Student: The target is the acyl carrier protein of Paenibacillus cellulosilyticus.

Target sequence: MRLDQRYKQVLDKYVKVSKVEITGSESFQDLGIDSMSSINLLVELEELLGVEVAPELLTEDTFSSVGKLWDVFAGLLQQRSLNV

Starting minibinder: SMTPRERRVERRGVDFMRNMLEARGVTAEEVIEAVETGRAPTPEIREVAEKALDQFKNDEPLLYRVLGRLV

Predicted complex (target, then binder):
């Protein structure tokens, strides 16, 4: 499965390891992204996509993998398109 | 003074910490004491203290600001 290109653009700024393809199952630690960098990454992604993650969704589970974080954003983008 | 980005990052850190505290039924005061002393009276407090130190690794001043907002 390919990551969203906007997400990949942001992730590429933070990745500290050489990896051919990010699948989404990786932890942020697997990519050399320390824990504070993951919050910065989230904020940058919110700005890029024009959405804001609800406070109650900023949980340990949300940050457990690259794919989990994207699942939250994908839901927000889908909700935005339904509220046209 | 802090930039808008820095303020947002700190606010998101508070959101994250609030959720962690609530999920385990522990207080910011208990976590602060555990971080400062290295001792925790319950496994829940120890777990949150360890996770908080990991989350804010290399930025302990921010960790204390975040926990302080939740006291």
């Amino acid at each position: 499965m390919r990551l969203d290109q906007r997400y990949k653009q942001v992730l590429d700024k933070y990745v500290k390891v050489s990896k051919v393809e990010i699948t989404g199952s990786e932890s942020f630690q697997d990519l050399g992204i320390d824990s504070m960098s993951s919050i910065n990454l989230l904020v940058e992604l919110e700005e890029l996509l024009g959405v804001e993650v609800a406070p109650e969704l900023l949980t340990e589970d949300t940050f457990s993998s690259v794919g989990k974080l994207w699942d939250v954003f994908a839901g927000l983008l889908q909700q935005r398109s339904l509220n046209v | 003074s802090m930039t808008p980005r820095e303020r947002r990052v700190e606010r998101r850190g508070v959101d994250f910490m609030r959720n962690m505290l609530e999920a385990r039924g522990v207080t910011a005061e208990e976590v602060i004491e555990a971080v400062e002393t290295g001792r925790a009276p319950t496994p829940e407090i120890r777990e949150v203290a360890e996770k908080a130190l990991d989350q804010f690794k290399n930025d302990e001043p921010l960790l204390y600001r975040v926990l302080g907002r939740l006291v």

Tutor: All structures and binding effects here are predicted; none is measured.

Student: The first trial makes two binder replacements, R8H and R11K. In helix 1, Arg8 lies against target Val43 and forms a salt bridge with Glu46, while Arg11 pairs with target Glu52. Is binding tighter or looser?

Tutor: Neither; it is predicted to bind about as well. His8 stays against Val43 and hydrogen-bonds to Glu46 and Glu47, and Lys11 keeps the salt bridge. These acids seem to accept other polar partners. The starting design remains the template, the best so far, on which each trial builds.

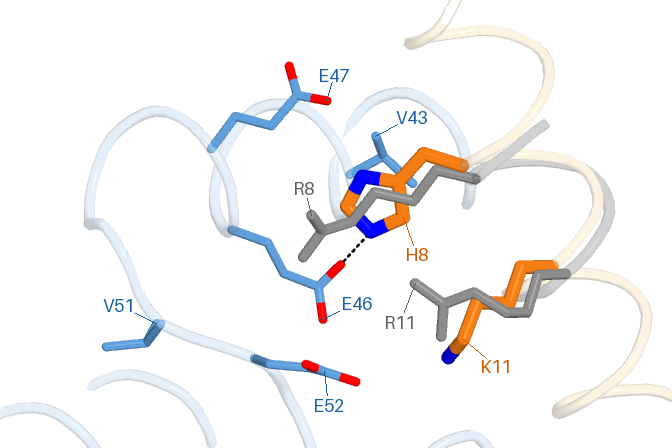
R8H and R11K near target Val43, Glu46, Glu47 and Glu52, with old side chains gray, new ones orange and target residues blue. In every panel, a dashed line is a polar contact in that particular model; some don't hold up in repeat predictions, and the text doesn't count them.

Student: Next come R8Y, R12K and N19F. The binder's Arg12 touches target Val43 and Leu58, pairs with Glu46 and hydrogen-bonds to the Val53 backbone. Its Asn19 bonds to the backbone of target Pro55 and Leu58. Does affinity go up or down?

Tutor: Far down, by prediction, with no reliable placement on the target. Lysine has fewer hydrogen-bond donors than arginine and phenylalanine's side chain has none, so lost backbone bonds are a plausible cause.

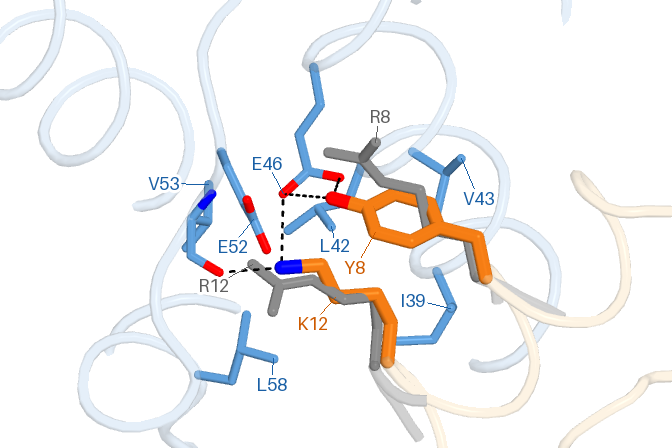
R12K and R8Y near target Val43, Glu46, Val53 and Leu58.

Student: What about R8Y with R24Y and L62V? Arg24 in helix 1 pairs with target Glu60, and Leu62 in helix 4 touches target Met36. Which way does affinity shift?

Tutor: Downward; it likely drops. Tyr8 and Tyr24 trade their salt bridges for hydrogen bonds, and the shorter Val62 no longer holds Met36. The binder's Arg5 and Asp15 lose some packing too. The losses may add up, but no single replacement can be blamed.

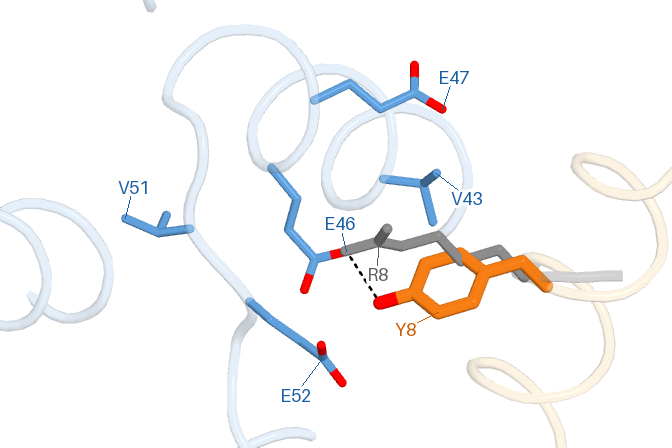
R8Y near target Val43, Glu46 and Glu47.

Student: Are R8K, G13P and D15N a help or a hindrance? In helix 1, Gly13 grazes target Ile39, and Asp15 rests on target Pro55 and Leu58.

Tutor: A major hindrance in the prediction, leaving no dependable complex. Proline could distort the binding helix, though Asn15 may also contribute.

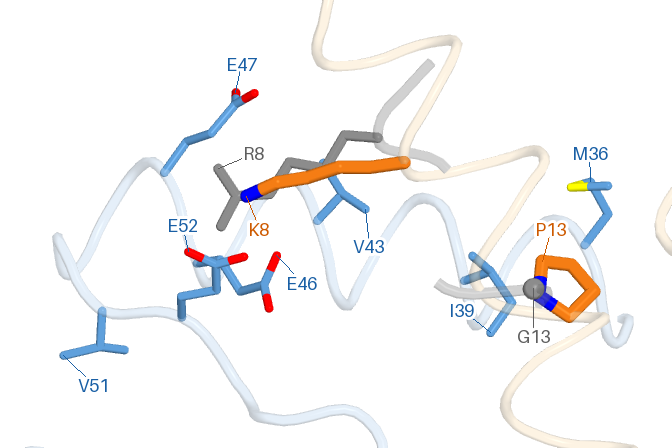
R8K and G13P near target Met36, Ile39, Val43 and Glu46.

Student: Take R8Y, D15N and F16D. Phe16, also in helix 1, lies against target Thr59, Glu60 and Phe63. Does this variant bind less or more avidly?

Tutor: Far less avidly, the model suggests, and its position is uncertain. One suspect is Asp16, which puts a negative charge where a ring met Phe63, close to acidic Glu60.

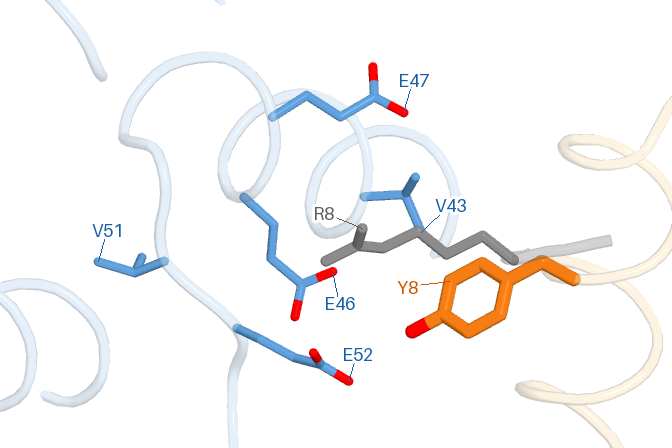
R8Y laid onto the template's pose, near target Val43, Glu46 and Glu47.

Student: Now N19Y and M20R. Besides its backbone bonds, the binder's Asn19 touches target Glu56 and Thr59, and Met20 touches target Glu60. Tighter or looser?

Tutor: Much looser, as predicted, with no trustworthy arrangement. Both trials with a ring at 19 fare badly, so that spot may need a small hydrogen-bond donor, although neither tests it alone.

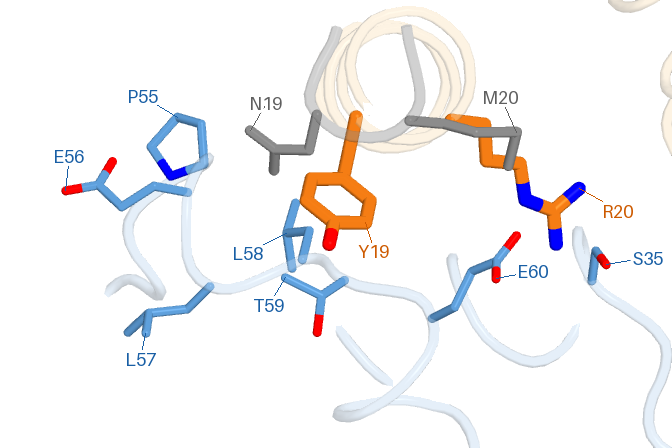
N19Y and M20R near target Pro55, Glu56, Leu58, Thr59 and Glu60.

Student: Consider V14A and Q55L. Val14 has no lasting target contact, while Gln55 in helix 3 touches target Ser35 and bonds to its backbone. Up or down?

Tutor: Predicted affinity goes up, and this becomes the template. Leu55 gives up the hydrogen bond but meets Ser35, Met36 and Ile39, and covering those last two greasy side chains probably pays. Ala14 stays off the target, though it could help by favoring the helix.

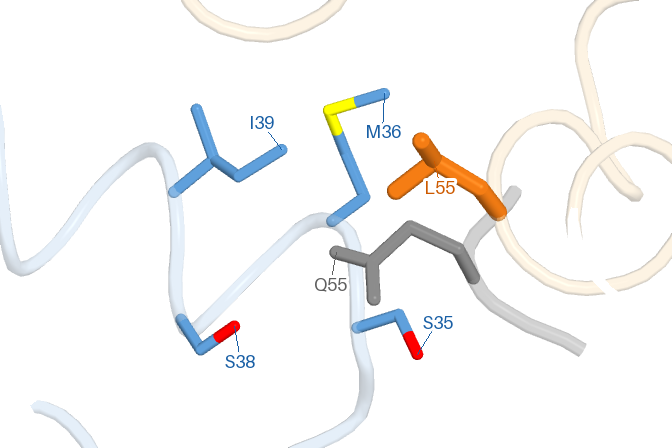
Q55L near target Ser35, Met36 and Ile39.

Student: Which way do R12L and G13P shift affinity? The binder's Arg12 holds target Glu46 and the Val53 backbone, and Gly13 sits just by target Ile39.

Tutor: Downward; a drop is expected. Leu12 meets Ile39 and Leu58 but cannot make arginine's polar bonds, and Pro13 has no stable contact. Arg8 takes over the Val53 bond and pairs with Glu52, apparently without making up the loss. The complex still forms in the model, so proline alone may not explain the earlier G13P result.

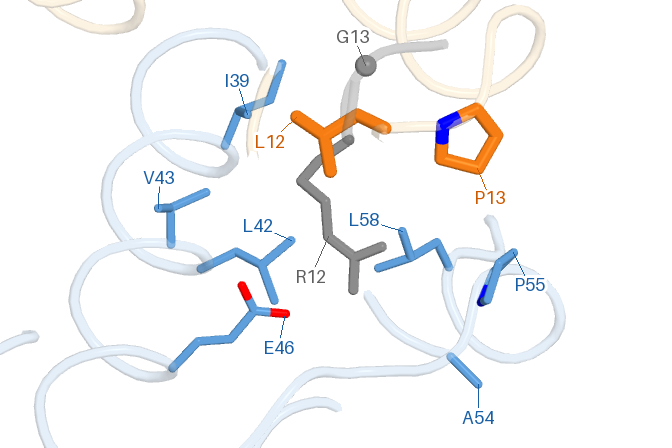
R12L and G13P near target Ile39, Val43, Glu46 and Leu58.

Student: What is your verdict on G13S, R24Y and R69A? Gly13 skims target Ile39, Arg24 pairs with target Glu60, and Arg69 in helix 4 stays clear of the target.

Tutor: A predicted help, and all three join the template. Ser13 brushes Met36 and Ile39, Tyr24 hydrogen-bonds to Glu60, and Ala69 remains uninvolved. The binder's Phe16 now reaches Ile39, and its Lys51 lies against Glu60. A snugger fit may be the reason, but the credit is shared; R24Y also appears in an earlier, poorer variant.

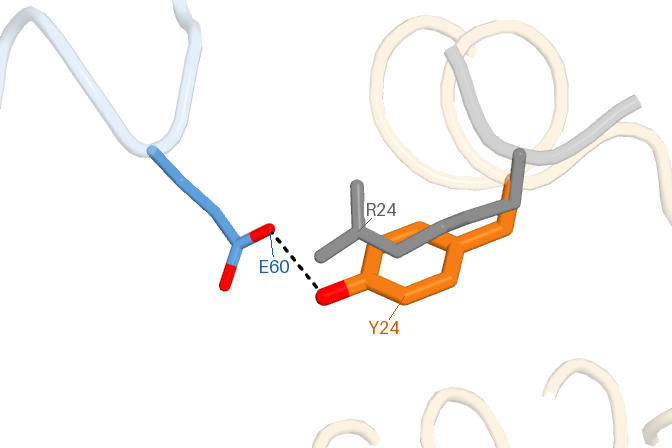
R24Y near target Glu60.

Student: Next are R8N and V9I. Arg8 still meets target Val43 and Glu46, and Val9 in helix 1 touches target Asn40 and Val43. Less or more avidly?

Tutor: About equally avidly, by prediction, so the template stands. Asn8 only skims Val43 and Glu47, while the larger Ile9 adds Ile39 to its contacts. Either the effects cancel or the salt bridge at 8 matters little.

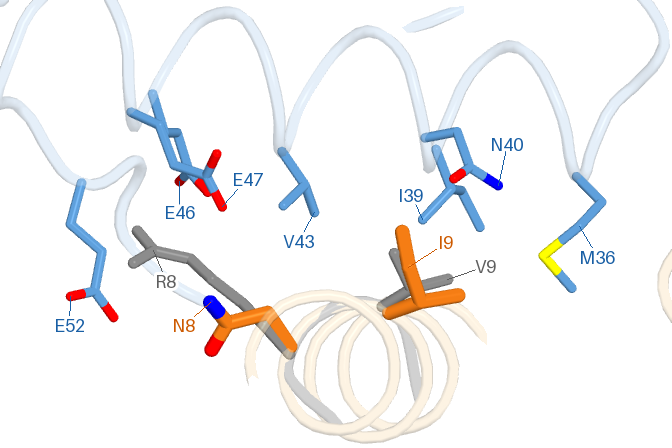
V9I and R8N near target Ile39, Asn40, Val43 and Glu46.

Student: And R12E, D54E and F56M? Arg12 pairs with target Glu46. In helix 3, Asp54 grazes target Ser35 and Phe56 rests on target Met36. Tighter or looser?

Tutor: Far looser in the model, which finds no convincing complex. Glu12 would face Glu46 with the same charge and could not donate to the Val53 backbone, making it the likeliest cause.

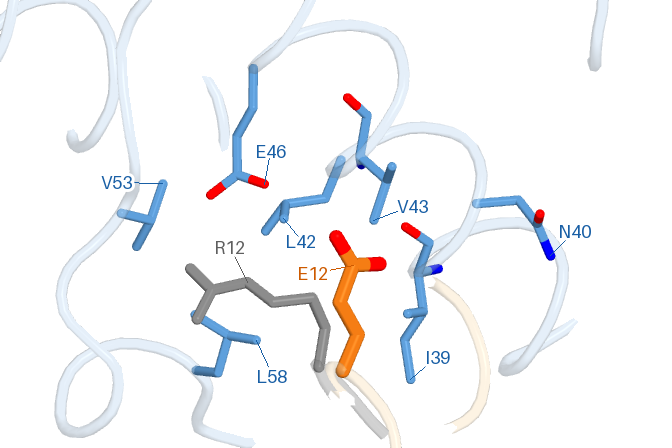
R12E laid onto the template's pose, near target Val43, Glu46, Val53 and Leu58.

Student: Do S13G and L55V push affinity up or down? In this template, Ser13 brushes target Met36 and Ile39, and Leu55 lies on target Ser35 and Met36.

Tutor: Down, the prediction says. Val55 reaches only Ser35, Gly13 grazes only Ile39, and the binder's Phe16 loses Ile39. The smaller residues probably leave this greasy patch less covered. The binder's Glu47 also comes near the like-charged target Glu60.

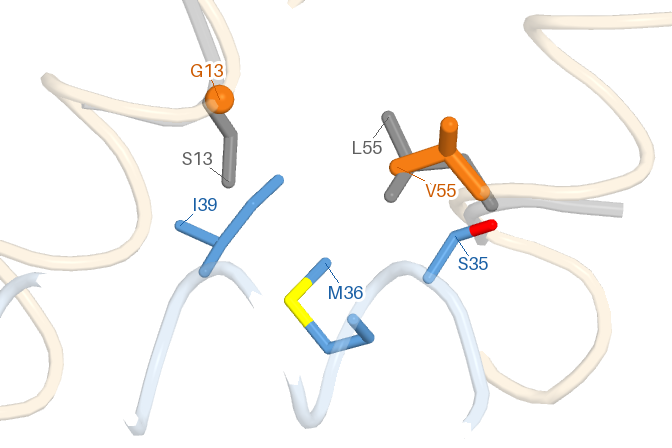
L55V and S13G near target Ser35, Met36 and Ile39.

Student: Take R8L, V9F and R12E. All three original residues touch target Val43, and both arginines pair with target Glu46. Which direction?

Tutor: Steeply downward; affinity likely collapses, and no placement is credible. Glu46 would lose both positive partners and gain a negative neighbor, while Phe9 might crowd Val43.

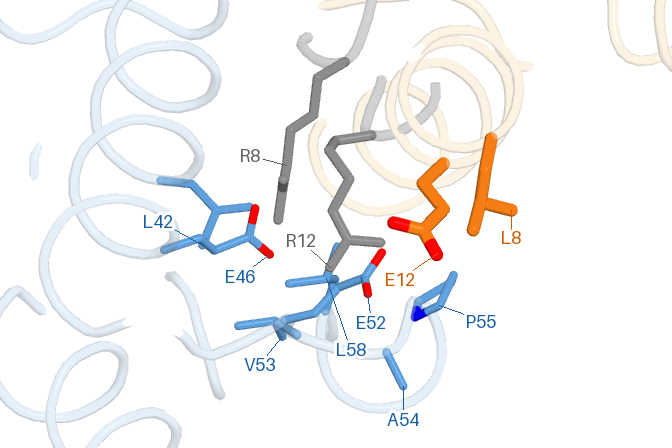
R12E and R8L near target Glu46, Glu52, Val53 and Leu58.

Student: Are R12P, M20Q and K57L a help or a hindrance? Arg12 holds target Glu46 and Val53, Met20 touches target Glu60, and Lys57, in a binder loop, forms a salt bridge with target Asp34.

Tutor: A severe hindrance, as computed, again without a reliable structure. Two salt bridges become impossible and a proline enters helix 1, any of which could contribute.

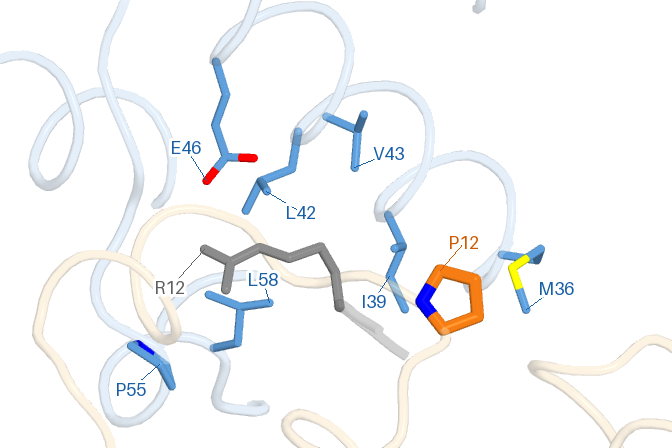
R12P laid onto the template's pose, near target Val43, Glu46 and Leu58.

Student: Now R5Q and L55F. Arg5, early in helix 1, lies along target Val43 and Glu44 and pairs with Glu47. Leu55 covers target Ser35 and Met36. Less or more avidly?

Tutor: Less avidly, by prediction. Gln5 loses the salt bridge and only grazes Val43. Phe55 adds Ile39, but the binder's Tyr24 loses its bond to Glu60 and Lys57 some contact with Asp34. The missing charge may be responsible, or the bulkier ring may shift the fit.

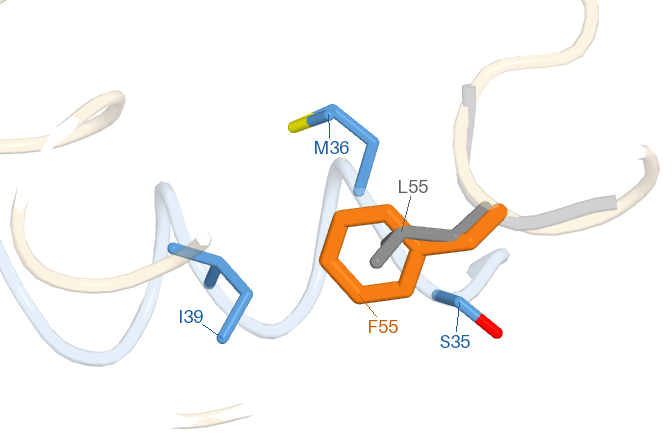
L55F near target Ser35, Met36 and Ile39.

Student: What about M20Y and D54N? Met20 touches target Glu60, and Asp54 only skims target Ser35. Tighter or looser?

Tutor: Neither; predicted binding is about the same, so neither is kept. Both new residues make the contacts the old ones did. The binder's Phe16 exchanges Ile39 for Leu58, and Tyr24 loses its bond to Glu60, which suggests that bond is dispensable.

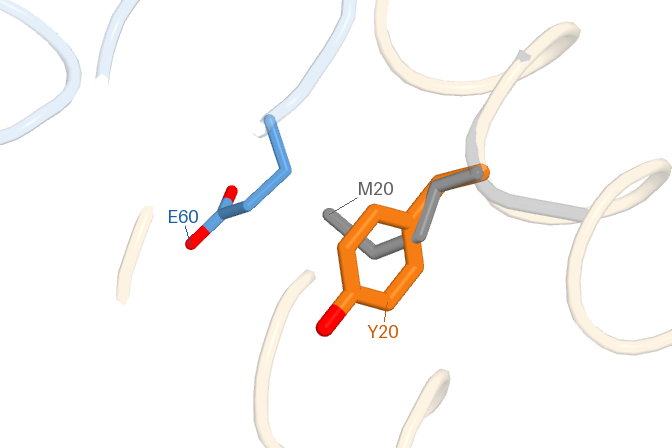
M20Y near target Glu60.

Student: Do R8K and F16V move affinity up or down? Arg8 meets target Val43 and Glu46, and Phe16 spans target Ile39, Thr59, Glu60 and Phe63.

Tutor: Neither direction, the model suggests, and the template stays. Lys8 pairs with both Glu46 and Glu52. Val16 keeps only Ile39, while the binder's Arg12 gains Leu42 and Asp54 bonds to Ser35. Those gains may compensate, or a smaller nonpolar residue may simply suffice at 16.

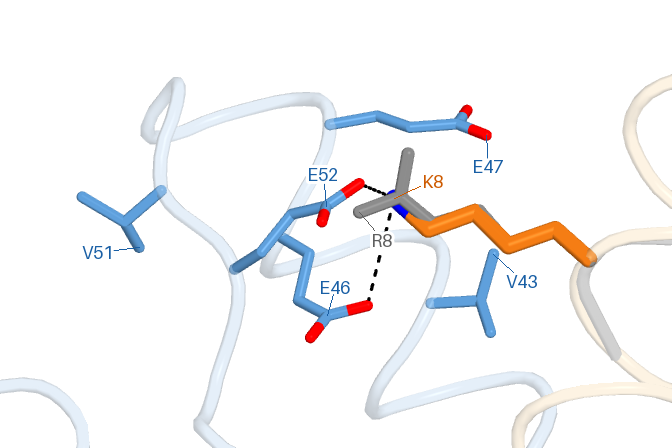
R8K near target Val43, Glu46 and Glu52.

Student: Which way do S13A and F16D shift affinity? Ser13 brushes target Met36 and Ile39, and Phe16 covers the target from Ile39 across to Phe63.

Tutor: Sharply downward; it likely drops a long way. Ala13 makes the same light contacts, but Asp16 merely grazes Ile39 and Leu58, and the binder's Asn19 comes away from Glu56 and Thr59. Since the valine variant holds up, the likely problem is a charge amid nonpolar surface, more than the missing ring.

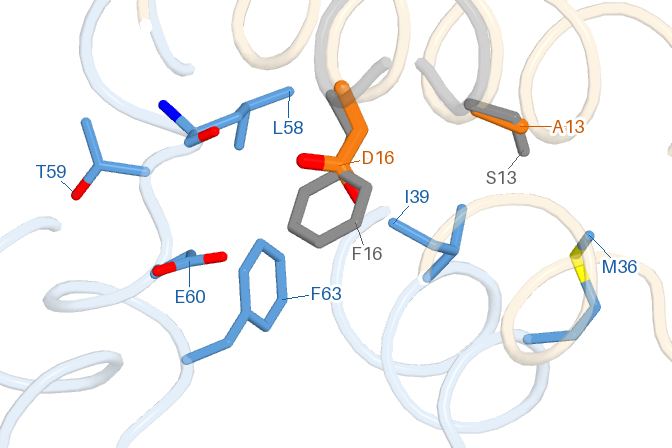
F16D and S13A near target Met36, Ile39, Leu58 and Phe63.

Student: Which design is best overall, and what does this target want?

Tutor: The best carries G13S, V14A, R24Y, Q55L and R69A. It is predicted to bind far better than the start, with a confidently modelled interface.

Its sequence: SMTPRERRVERRSADFMRNMLEAYGVTAEEVIEAVETGRAPTPEIREVAEKALDLFKNDEPLLYRVLGALV

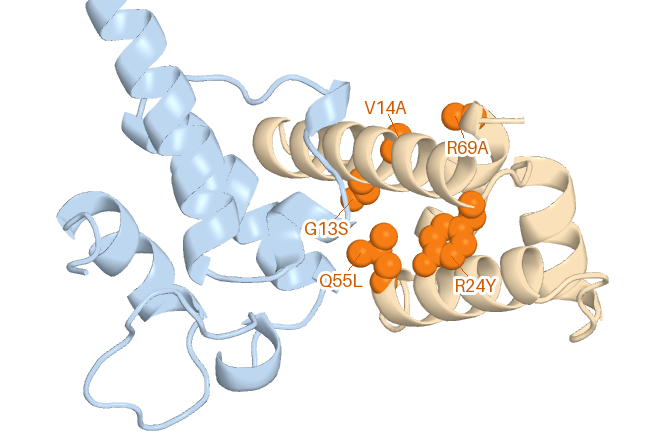
The whole final complex, with the target pale blue, the binder pale orange and side chains that differ from the start as orange spheres.

Tutor: Replacements come in groups, so each position's role is an inference. The predictions favor Arg12, which joins target Glu46, the Val53 backbone and nearby nonpolar residues; every variant lacking it fares worse. They also favor small, polar Asn19 against the backbone of target Pro55 and Leu58, and retaining Asp15 beside it.

The target's greasy surface suits phenylalanine or valine at binder position 16, valine or isoleucine at 9, and Leu55 with Phe56 over Met36, with Ser13 nearby. Around that core, the favored design meets target Glu47, Glu60 and Asp34 with Arg5, Lys51 and Lys57. Position 8 accepts several polar residues, and 11, 20 and 54 allow some variation.

The predictions argue against acids at 12 or 16, rings at 19, proline within helix 1, and shrinking the side chains that cover target Met36.